The target is a CoA-binding protein: MSGFRNPDEQAIAEQLNRTRRIAVVGLSPKEGRPSHGVGAALKRLGFELTAVRPGSHEVMGVPAVPSLRDLNGPVDMAVVFRRPEHVAEVVDDAIAAGVPALWLQDGVIDRDAARRAVDAGLFVVMDRCIYRDGVPLMQADAN

The starting binder is a 113-residue nanobody: EVQLVESGGGVVQPGGSLRLSCVASRIDISLNKMAWYRQTPGNQRDWLATINPAGSIGYADSVKGRFTVSRDNAKNTVYLQMNSLRPEDTALYYCRDMDRHYWGQGTLVTVSS

Predicted starting complex, target first:
Amino acid sequence: MSGFRNPDEQAIAEQLNRTRRIAVVGLSPKEGRPSHGVGAALKRLGFELTAVRPGSHEVMGVPAVPSLRDLNGPVDMAVVFRRPEHVAEVVDDAIAAGVPALWLQDGVIDRDAARRAVDAGLFVVMDRCIYRDGVPLMQADAN
Amino acid sequence: EVQLVESGGGVVQPGGSLRLSCVASRIDISLNKMAWYRQTPGNQRDWLATINPAGSIGYADSVKGRFTVSRDNAKNTVYLQMNSLRPEDTALYYCRDMDRHYWGQGTLVTVSS
């Protein structure tokens, strides 16, 4: 049986160059949280953000919805800051919503769920930081 | 306008077969992830199958072994062959271009005796 492996750098660059609208799952308004810092960086870079956080209507000046199933418009990628035990649910939501790409941030690891997402046709990166490890690749591919 | 148009739905008895087609216009789907979904009233859409440009295919457990997705890039068309149909397969069936975020309008499949 094949396990999950991250895409190579060229595939990541190509995906990120097609990405404009990002749902940030677990976006936090607290400045000390990784999702806050990465969310702020993505916002500064010009990505259109939607927050996915139950019990909030707005996070960091962007609209919030309770789950990926509740998105109000198209989203190119979901960036996930959730504990590993919640990843399977997020994957199910992304598949149902037709989100084409998932980025599971540092320490967000569930290999079986990641494989299910790939099998459903999603582009998946796991256990990497989109800002640290992804964004620099866009410059090399853009010419 | 970009369109995805599903066809091939209809009424069929349990155990029967149907072949759905999804024809794309004003968009070249040969390089895109294409998927089939279905929806019953009052419920969320259920993913059924995805076919990637490189040819890899995934199926939901509920349809694995009964449904087959394929594509014909020369006709800009994706197919869903549905065999051994059951009453619970009754739904509105949608084609989706996952990369460009287009949905078709759906084609109705009714499975009843």
């Amino acid at each position: 049986m094949s396990g999950f492996r991250n895409p190579d750098e060229q595939a990541i660059a190509e995906q990120l160059n097609r990405t404009r609208r990002i749902a940030v799952v677990g976006l936090s308004p607290k400045e000390g949280r990784p999702s806050h810092g990465v969310g702020a960086a993505l916002k500064r870079l010009g990505f259109e953000l939607t927050a996915v956080r139950p019990g909030s209507h707005e996070v960091m000046g962007v609209p919030a919805v309770p789950s990926l199933r509740d998105l109000n418009g198209p989203v190119d990628m979901a960036v996930v800051f959730r504990r590993p035990e919640h990843v399977a649910e997020v994957v199910d939501d992304a598949i149902a919503a037709g989100v084409p790409a998932l980025w599971l941030q540092d320490g967000v690891i569930d290999r079986d769920a990641a494989r299910r997402a790939v099998d459903a046709g999603l582009f998946v990166v796991m256990d990497r930081c989109i800002y640290r490890d992804g964004v620099p690749l866009m410059q090399a591919d853009a010419n | 306008e970009v369109q995805l148009v599903e066809s091939g739905g209809g009424v069929v008895q349990p155990g029967g077969s149907l072949r759905l087609s999804c024809v794309a216009s004003r968009i070249d789907i040969s390089l895109n992830k294409m998927a089939w979904y279905r929806q019953t009233p009052g419920n969320q859409r259920d993913w059924l199958a995805t076919i990637n440009p490189a040819g890899s295919i995934g199926y939901a457990d509920s349809v694995k072994g009964r449904f087959t997705v394929s594509r014909d890039n020369a006709k800009n068309t994706v197919y869903l062959q549905m065999n051994s149909l059951r009453p619970e397969d009754t739904a509105l069936y949608y084609c989706r271009d996952m990369d460009r975020h287009y949905w078709g309008q759906g084609t109705l499949v009714t499975v009843s005796s």

The site combines helical residues of the target (Arg18, Ile95 to Ala97, Val118 to Ala120), strand residues Arg21 and Phe123, and loop residues Arg69, Pro74 to Asp76, Gly98, Pro100, Gly121 and Leu122. Much of it is small or nonpolar, with some charged side chains mixed in. Both chains are numbered sequentially, so nanobody positions follow no antibody scheme.

Every structure and outcome here is computed, with binding judged from predicted complexes and not from experiment. Each candidate mutates the template, meaning the best nanobody so far, and is compared with it. The first template is the starting sequence, which the model cannot place reliably on the target.

## Candidate 1: CDR2 and CDR3

The mutations are Asn52Asp in CDR2 and Arg96Asn + His101Tyr in CDR3. With the template unplaced, none of the old residues has a known partner. The candidate is less likely to bind, by the model. It has no dependable pose either, so contacts cannot explain the drop.

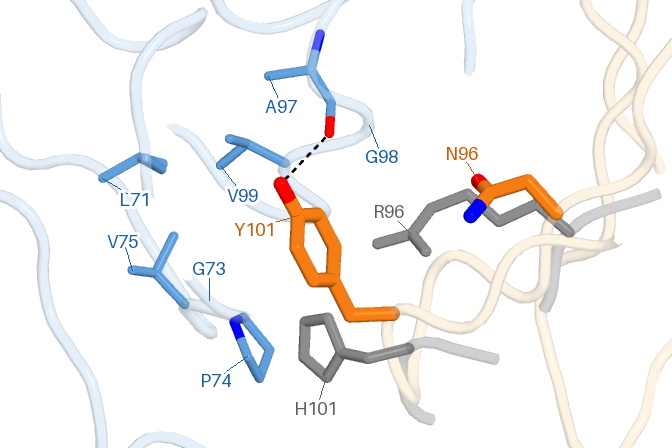
His101Tyr and Arg96Asn near target Pro74, Val75 and Gly98, with old side chains in gray, new ones in orange and target residues in blue. Each close-up shows one of several predicted models, with close polar atoms joined by dashes; the description keeps to bonds found in a majority of the models.

## Candidate 2: a pair of prolines

Thr50Tyr + Gly58Pro + Arg96Pro adds an aromatic ring and a proline to CDR2, and another proline to CDR3. The calculation disfavors the set, and the pose stays uncertain. Proline restricts the backbone and removes its hydrogen-bond donor, which may be costly at these positions.

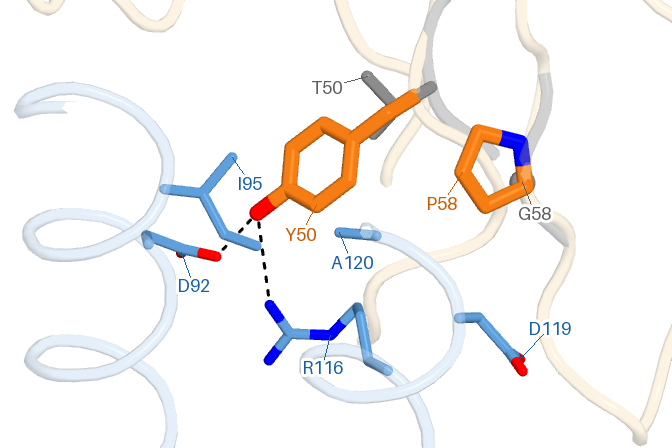
Thr50Tyr and Gly58Pro near target Ile95, Asp119 and Ala120, with the old binder laid onto the new pose.

## Candidate 3: an acid in CDR3

Gly58Asn + Met98Glu + His101Tyr gives CDR2 an amide, while CDR3 gains a negative charge and a tyrosine. This is predicted to impair binding. No reliable interface emerges to show which mutation is responsible.

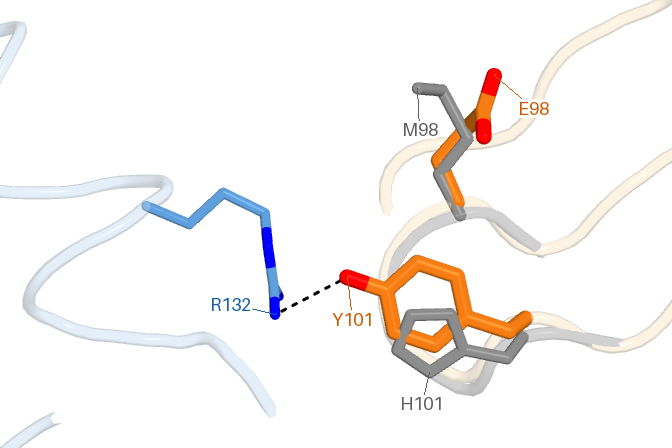
His101Tyr and Met98Glu near target Arg132, with the old binder laid onto the new pose.

## Candidate 4: a greasier CDR3

Thr50Gln + Asp99Leu + His101Phe lengthens a polar CDR2 side chain and makes CDR3 more hydrophobic. The model finds the result less likely to bind. The nanobody remains unsettled, so this extra nonpolar surface is apparently not enough to locate a site.

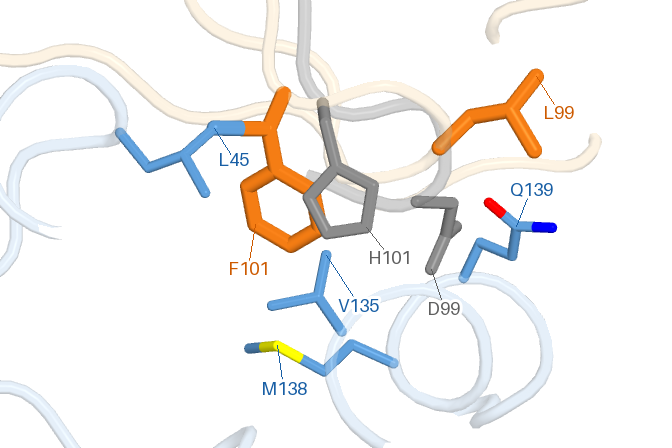
His101Phe and Asp99Leu near target Leu45, Val135 and Met138, with the old binder laid onto the new pose.

## Candidate 5: position 57

Ile57Gln alone swaps a branched hydrocarbon in CDR2 for a polar amide. It is disfavored by the calculation. The loss belongs to this one mutation, but without a trustworthy pose its cause is unknown.

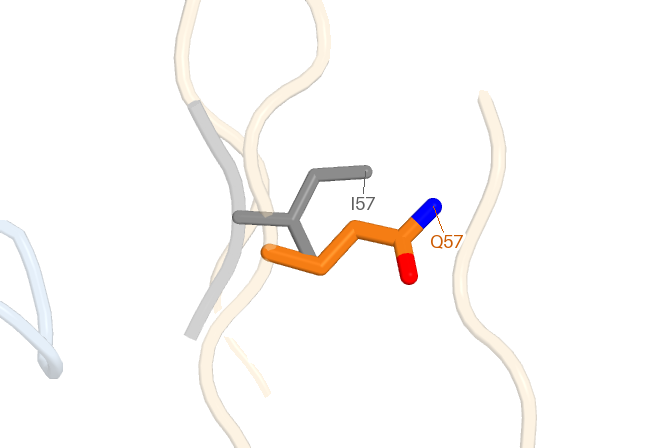
Ile57Gln, with no target residue close enough to draw.

## Candidate 6: opposite charges in CDR2

Thr50Glu + Ile57Val + Gly58Arg puts an acid and a base into CDR2 and trims the isoleucine. Binding is predicted to suffer. The placement is still uncertain, and neither charge can be assigned a partner.

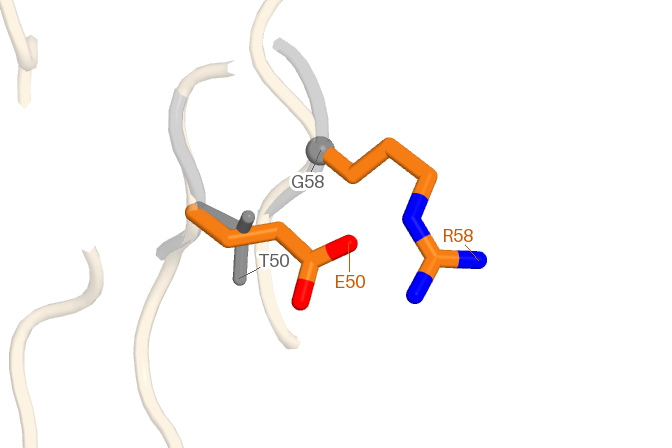
Thr50Glu and Gly58Arg, with the old binder laid onto the new pose and no target residue close enough to draw.

## Candidate 7: positive charges in CDR2

Thr50Arg + Ile57Met + Gly58Lys fills the same positions with long, flexible side chains, two of them basic. By the model, this candidate is less likely to bind. It too lacks a credible pose to explain why.

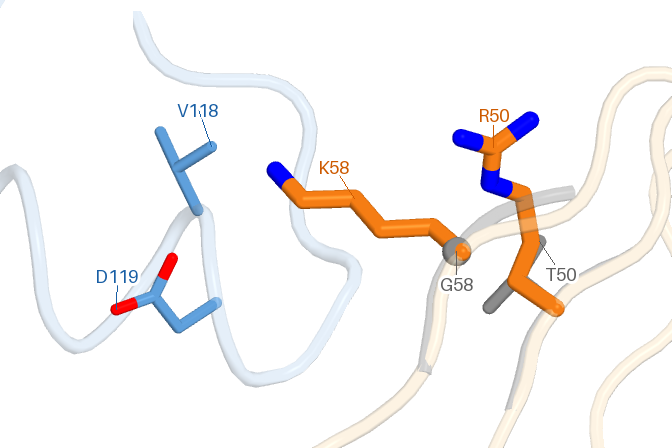
Thr50Arg and Gly58Lys near target Val118 and Asp119, with the old binder laid onto the new pose.

## Candidate 8: valine and lysine

Gly58Val + Arg96Lys adds a small branched side chain to CDR2 and exchanges one base for another in CDR3. The calculation disfavors the pair. With the complex unresolved, their effects cannot be separated, and the starting sequence is still the template.

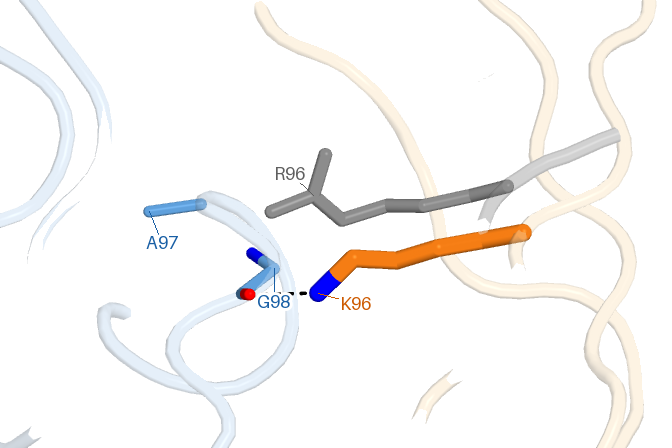
Arg96Lys near target Ala97 and Gly98.

## Candidate 9: all three CDRs

Ile29Phe + Asn52Lys + His101Pro changes one residue in each CDR, none with an established contact. The candidate is far more likely to bind, by the model, and becomes the template.

The nanobody now has a defined pose. Its Pro101 rests against target Pro74 and Pro100, its Lys52 hydrogen-bonds to the backbone of target Val118, and its Phe29 makes no consistent contact. Proline may both stiffen CDR3 and fit the target's nonpolar rings, though the gain belongs to the three mutations together.

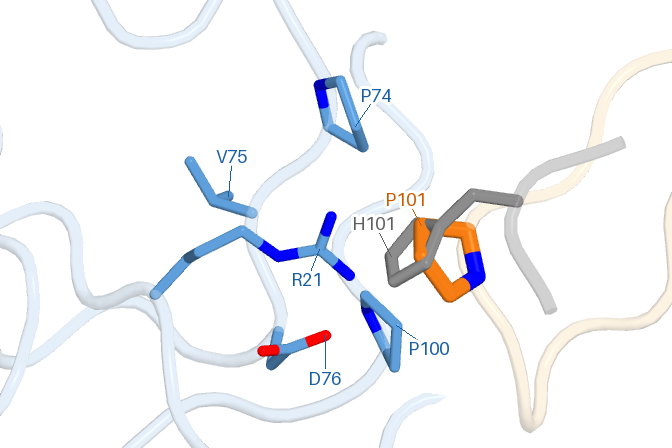
His101Pro near target Arg21, Pro74, Val75 and Pro100.

## Candidate 10: two leucines

Met98Leu + Pro101Leu alters two CDR3 residues. The methionine lies against target Gly121, and the proline against target Pro74 and Pro100. The pair is predicted to impair binding severely, and the defined pose disappears. Both replacements are hydrophobic, which suggests that shape or backbone geometry matters here beyond nonpolar character.

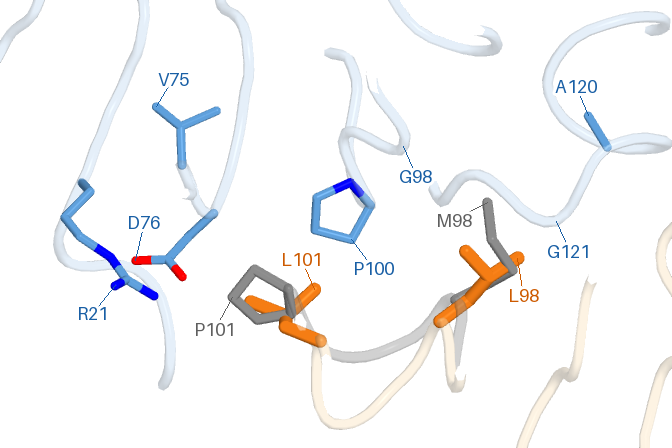
Pro101Leu and Met98Leu near target Val75, Pro100 and Gly121.

## Candidate 11: position 58

Gly58Val returns, this time alone, at a CDR2 glycine that only grazes target Asp119. The calculation favors it, and it joins the template.

The valine now sits against Asp119, probably filling space that glycine leaves empty. The same mutation was part of the disfavored candidate 8, but there it came with Arg96Lys and had no settled interface to build on.

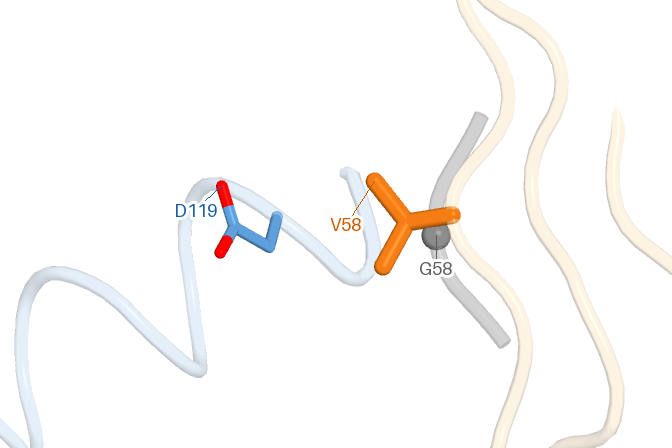
Gly58Val beside target Asp119.

## Candidate 12: CDR1 and CDR3

The mutations are Lys33Asn + Pro101Arg. In CDR1, Lys33 touches target Gly121 and hydrogen-bonds to its backbone, while Pro101 in this template meets target Pro74, Val75 and Pro100. The model finds the candidate much less likely to bind and can no longer place it.

Asparagine may be too short to reach Gly121, and arginine seems a poor match for a nonpolar patch. Either could account for the loss.

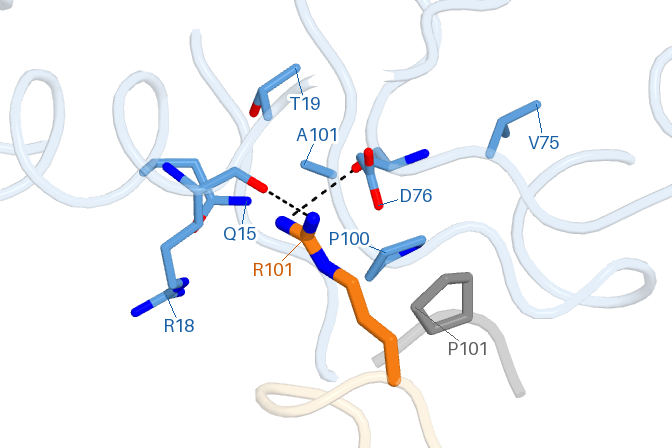
Pro101Arg near target Arg18, Val75, Asp76 and Pro100.

## Candidate 13: position 56

Ser56Ala removes a hydroxyl from a CDR2 residue with no persistent target contact. Predicted binding is essentially unchanged, and the template keeps its serine. Alanine finds no partner either, consistent with a position outside the interface.

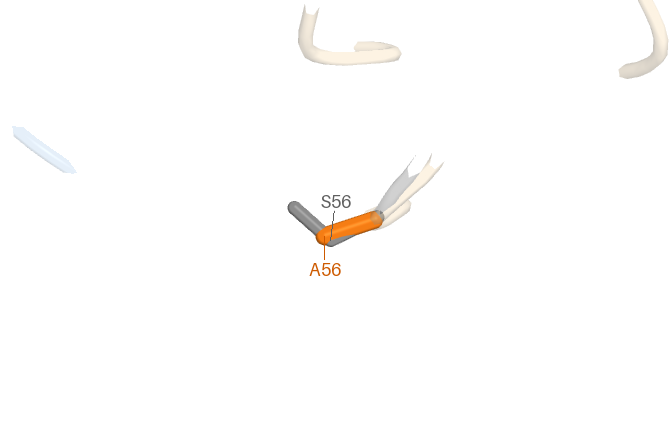
Ser56Ala, with no target residue close enough to draw.

## Candidate 14: along CDR3

Arg96Phe + Arg100Gln + Tyr102Gln changes three CDR3 residues. Arg96 lies against target Gly98 and hydrogen-bonds to its backbone, and Arg100 brushes target Pro100. Tyr102 hydrogen-bonds to target Arg21 and leans on target Pro74. The combination is disfavored by the calculation.

Phe96 still touches Gly98 but cannot supply the hydrogen bond, neither glutamine holds a contact, and the binder's Pro101 loses Pro74. Elsewhere, binder Met98 gains packing with target Pro100 and Leu122, and binder Asp99 forms a salt bridge with target Arg18. Those additions apparently do not cover the losses.

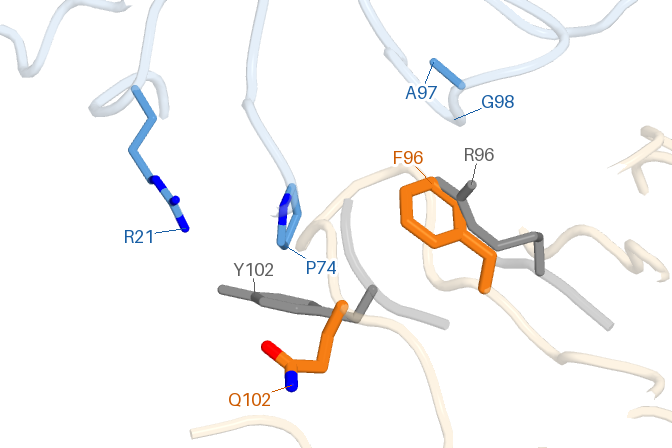
Arg96Phe and Tyr102Gln near target Arg21, Pro74 and Gly98.

## Candidate 15: redistributing bulk

Val58Ala + Met98Tyr + Pro101Gly shrinks two side chains and enlarges another. Val58 contacts target Asp119, Met98 here only skims target Gly98, Pro100 and Ala120 to Leu122, and Pro101 covers target Pro74, Val75 and Pro100. The predicted harm to binding is large, and the pose is lost.

Alanine and glycine offer less packing surface, glycine loosens the loop, and tyrosine may crowd its neighbors. Their shares of the damage are unknown.

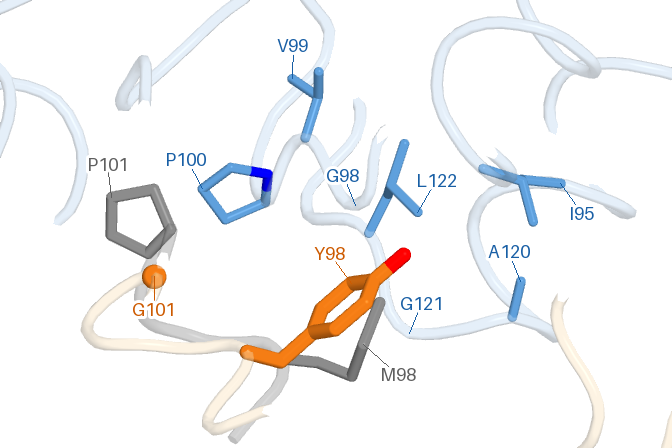
Met98Tyr and Pro101Gly near target Gly98, Pro100, Gly121 and Leu122.

## Candidate 16: positions 96, 99 and 102

In Arg96His + Asp99Glu + Tyr102Leu, the old arginine bonds to the backbone of target Gly98, and the tyrosine engages target Arg21 and Pro74. The aspartate only lightly touches target Arg18 and Pro100. The calculation strongly disfavors this candidate.

His96 preserves both the hydrogen bond and the packing at Gly98. Glu99 forms a salt bridge with Arg18, and the binder's Trp103 gains contact with Gly98. However, Leu102 holds no contact, and binder Pro101 slips off target Val75. As in candidate 14, losing the tyrosine is a plausible cause, though it is never changed alone.

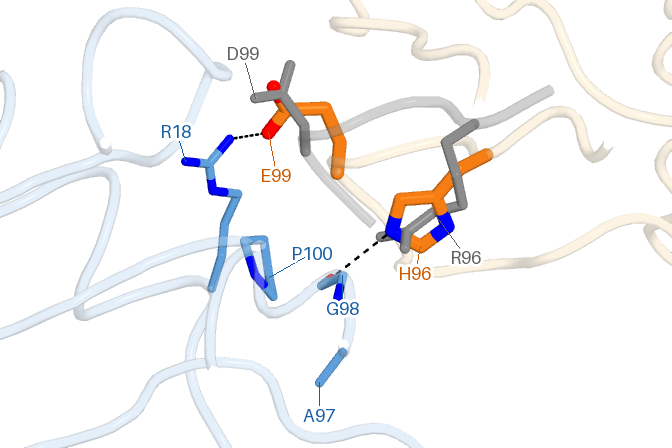
Arg96His and Asp99Glu near target Arg18, Gly98 and Pro100.

## Candidate 17: positions 52 and 101

Lys52Thr + Pro101Leu replaces a CDR2 lysine that, in this template, sits near the like charge of target Arg115. It also replaces the proline lying on target Pro74, Val75 and Pro100. The candidate is far less likely to bind, by the model, and has no reliable pose.

Any relief from charge repulsion is evidently insufficient. Pro101Leu also appears in candidate 10, which makes it the likelier culprit without clearing Lys52Thr.

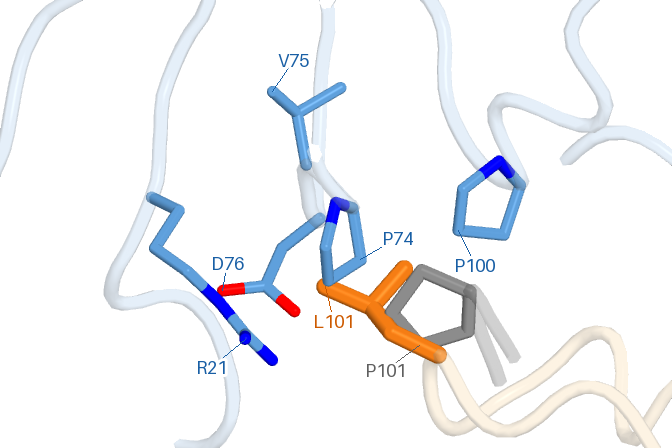
Pro101Leu near target Pro74, Val75 and Pro100.

## Candidate 18: positions 28 and 100

Asp28Lys + Arg100Tyr reverses a CDR1 charge that has no regular target partner and replaces the CDR3 arginine that brushes target Pro100. The pair is predicted to improve binding, and both mutations enter the template.

Lys28 also stays clear of the target, and Tyr100 touches Pro100 only faintly. The contacts do not explain the gain or show which mutation provides it.

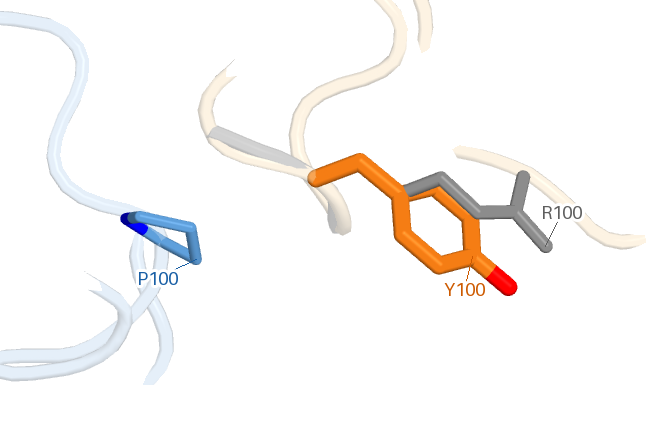
Arg100Tyr beside target Pro100.

## The resulting nanobody

Candidate 18 is the best design overall: EVQLVESGGGVVQPGGSLRLSCVASRIKFSLNKMAWYRQTPGNQRDWLATIKPAGSIVYADSVKGRFTVSRDNAKNTVYLQMNSLRPEDTALYYCRDMDYPYWGQGTLVTVSS

It carries Asp28Lys + Ile29Phe + Asn52Lys + Gly58Val + Arg100Tyr + His101Pro. By the model, it is far more likely to bind than the starting nanobody, and its interface is predicted with confidence.

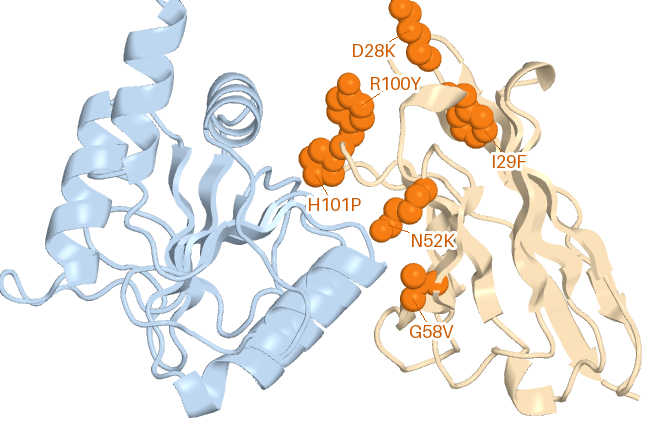
The whole final complex, with the target in pale blue, the binder in pale orange and side chains that differ from the start as orange spheres.

## What this target wants

The predictions favor a CDR3 that fits closely against the target's nonpolar loop residues. Proline at binder position 101 covers target Pro74, Val75 and Pro100. Next to it, Tyr102 offers a ring to Pro74 and a hydrogen bond to target Arg21. The flexible, nonpolar Met98 of the binder lies against target Gly121.

The modelled interface also uses side chains that can hydrogen-bond to exposed target backbone. Binder Lys33 reaches target Gly121, Thr50 reaches Ala120, Arg96 reaches Gly98 and Tyr37 reaches Ile95. At binder position 58, the calculation prefers valine to glycine against target Asp119, the only gain traced to a single mutation. The framework, whose contacts here go untested, contributes as well: Tyr37 lies on target Ala96, Trp47 on target Ile95 and Ala120, and Gln44 hydrogen-bonds to target Arg69.

The predictions argue against replacing binder Pro101, since every candidate that swaps it for leucine, arginine or glycine loses the pose. They also discourage trading Tyr102 for glutamine or leucine, even when a salt bridge to target Arg18 is gained. Both warnings rest on combined mutations, but together they favor keeping the Pro101 and Tyr102 pair intact and building around it.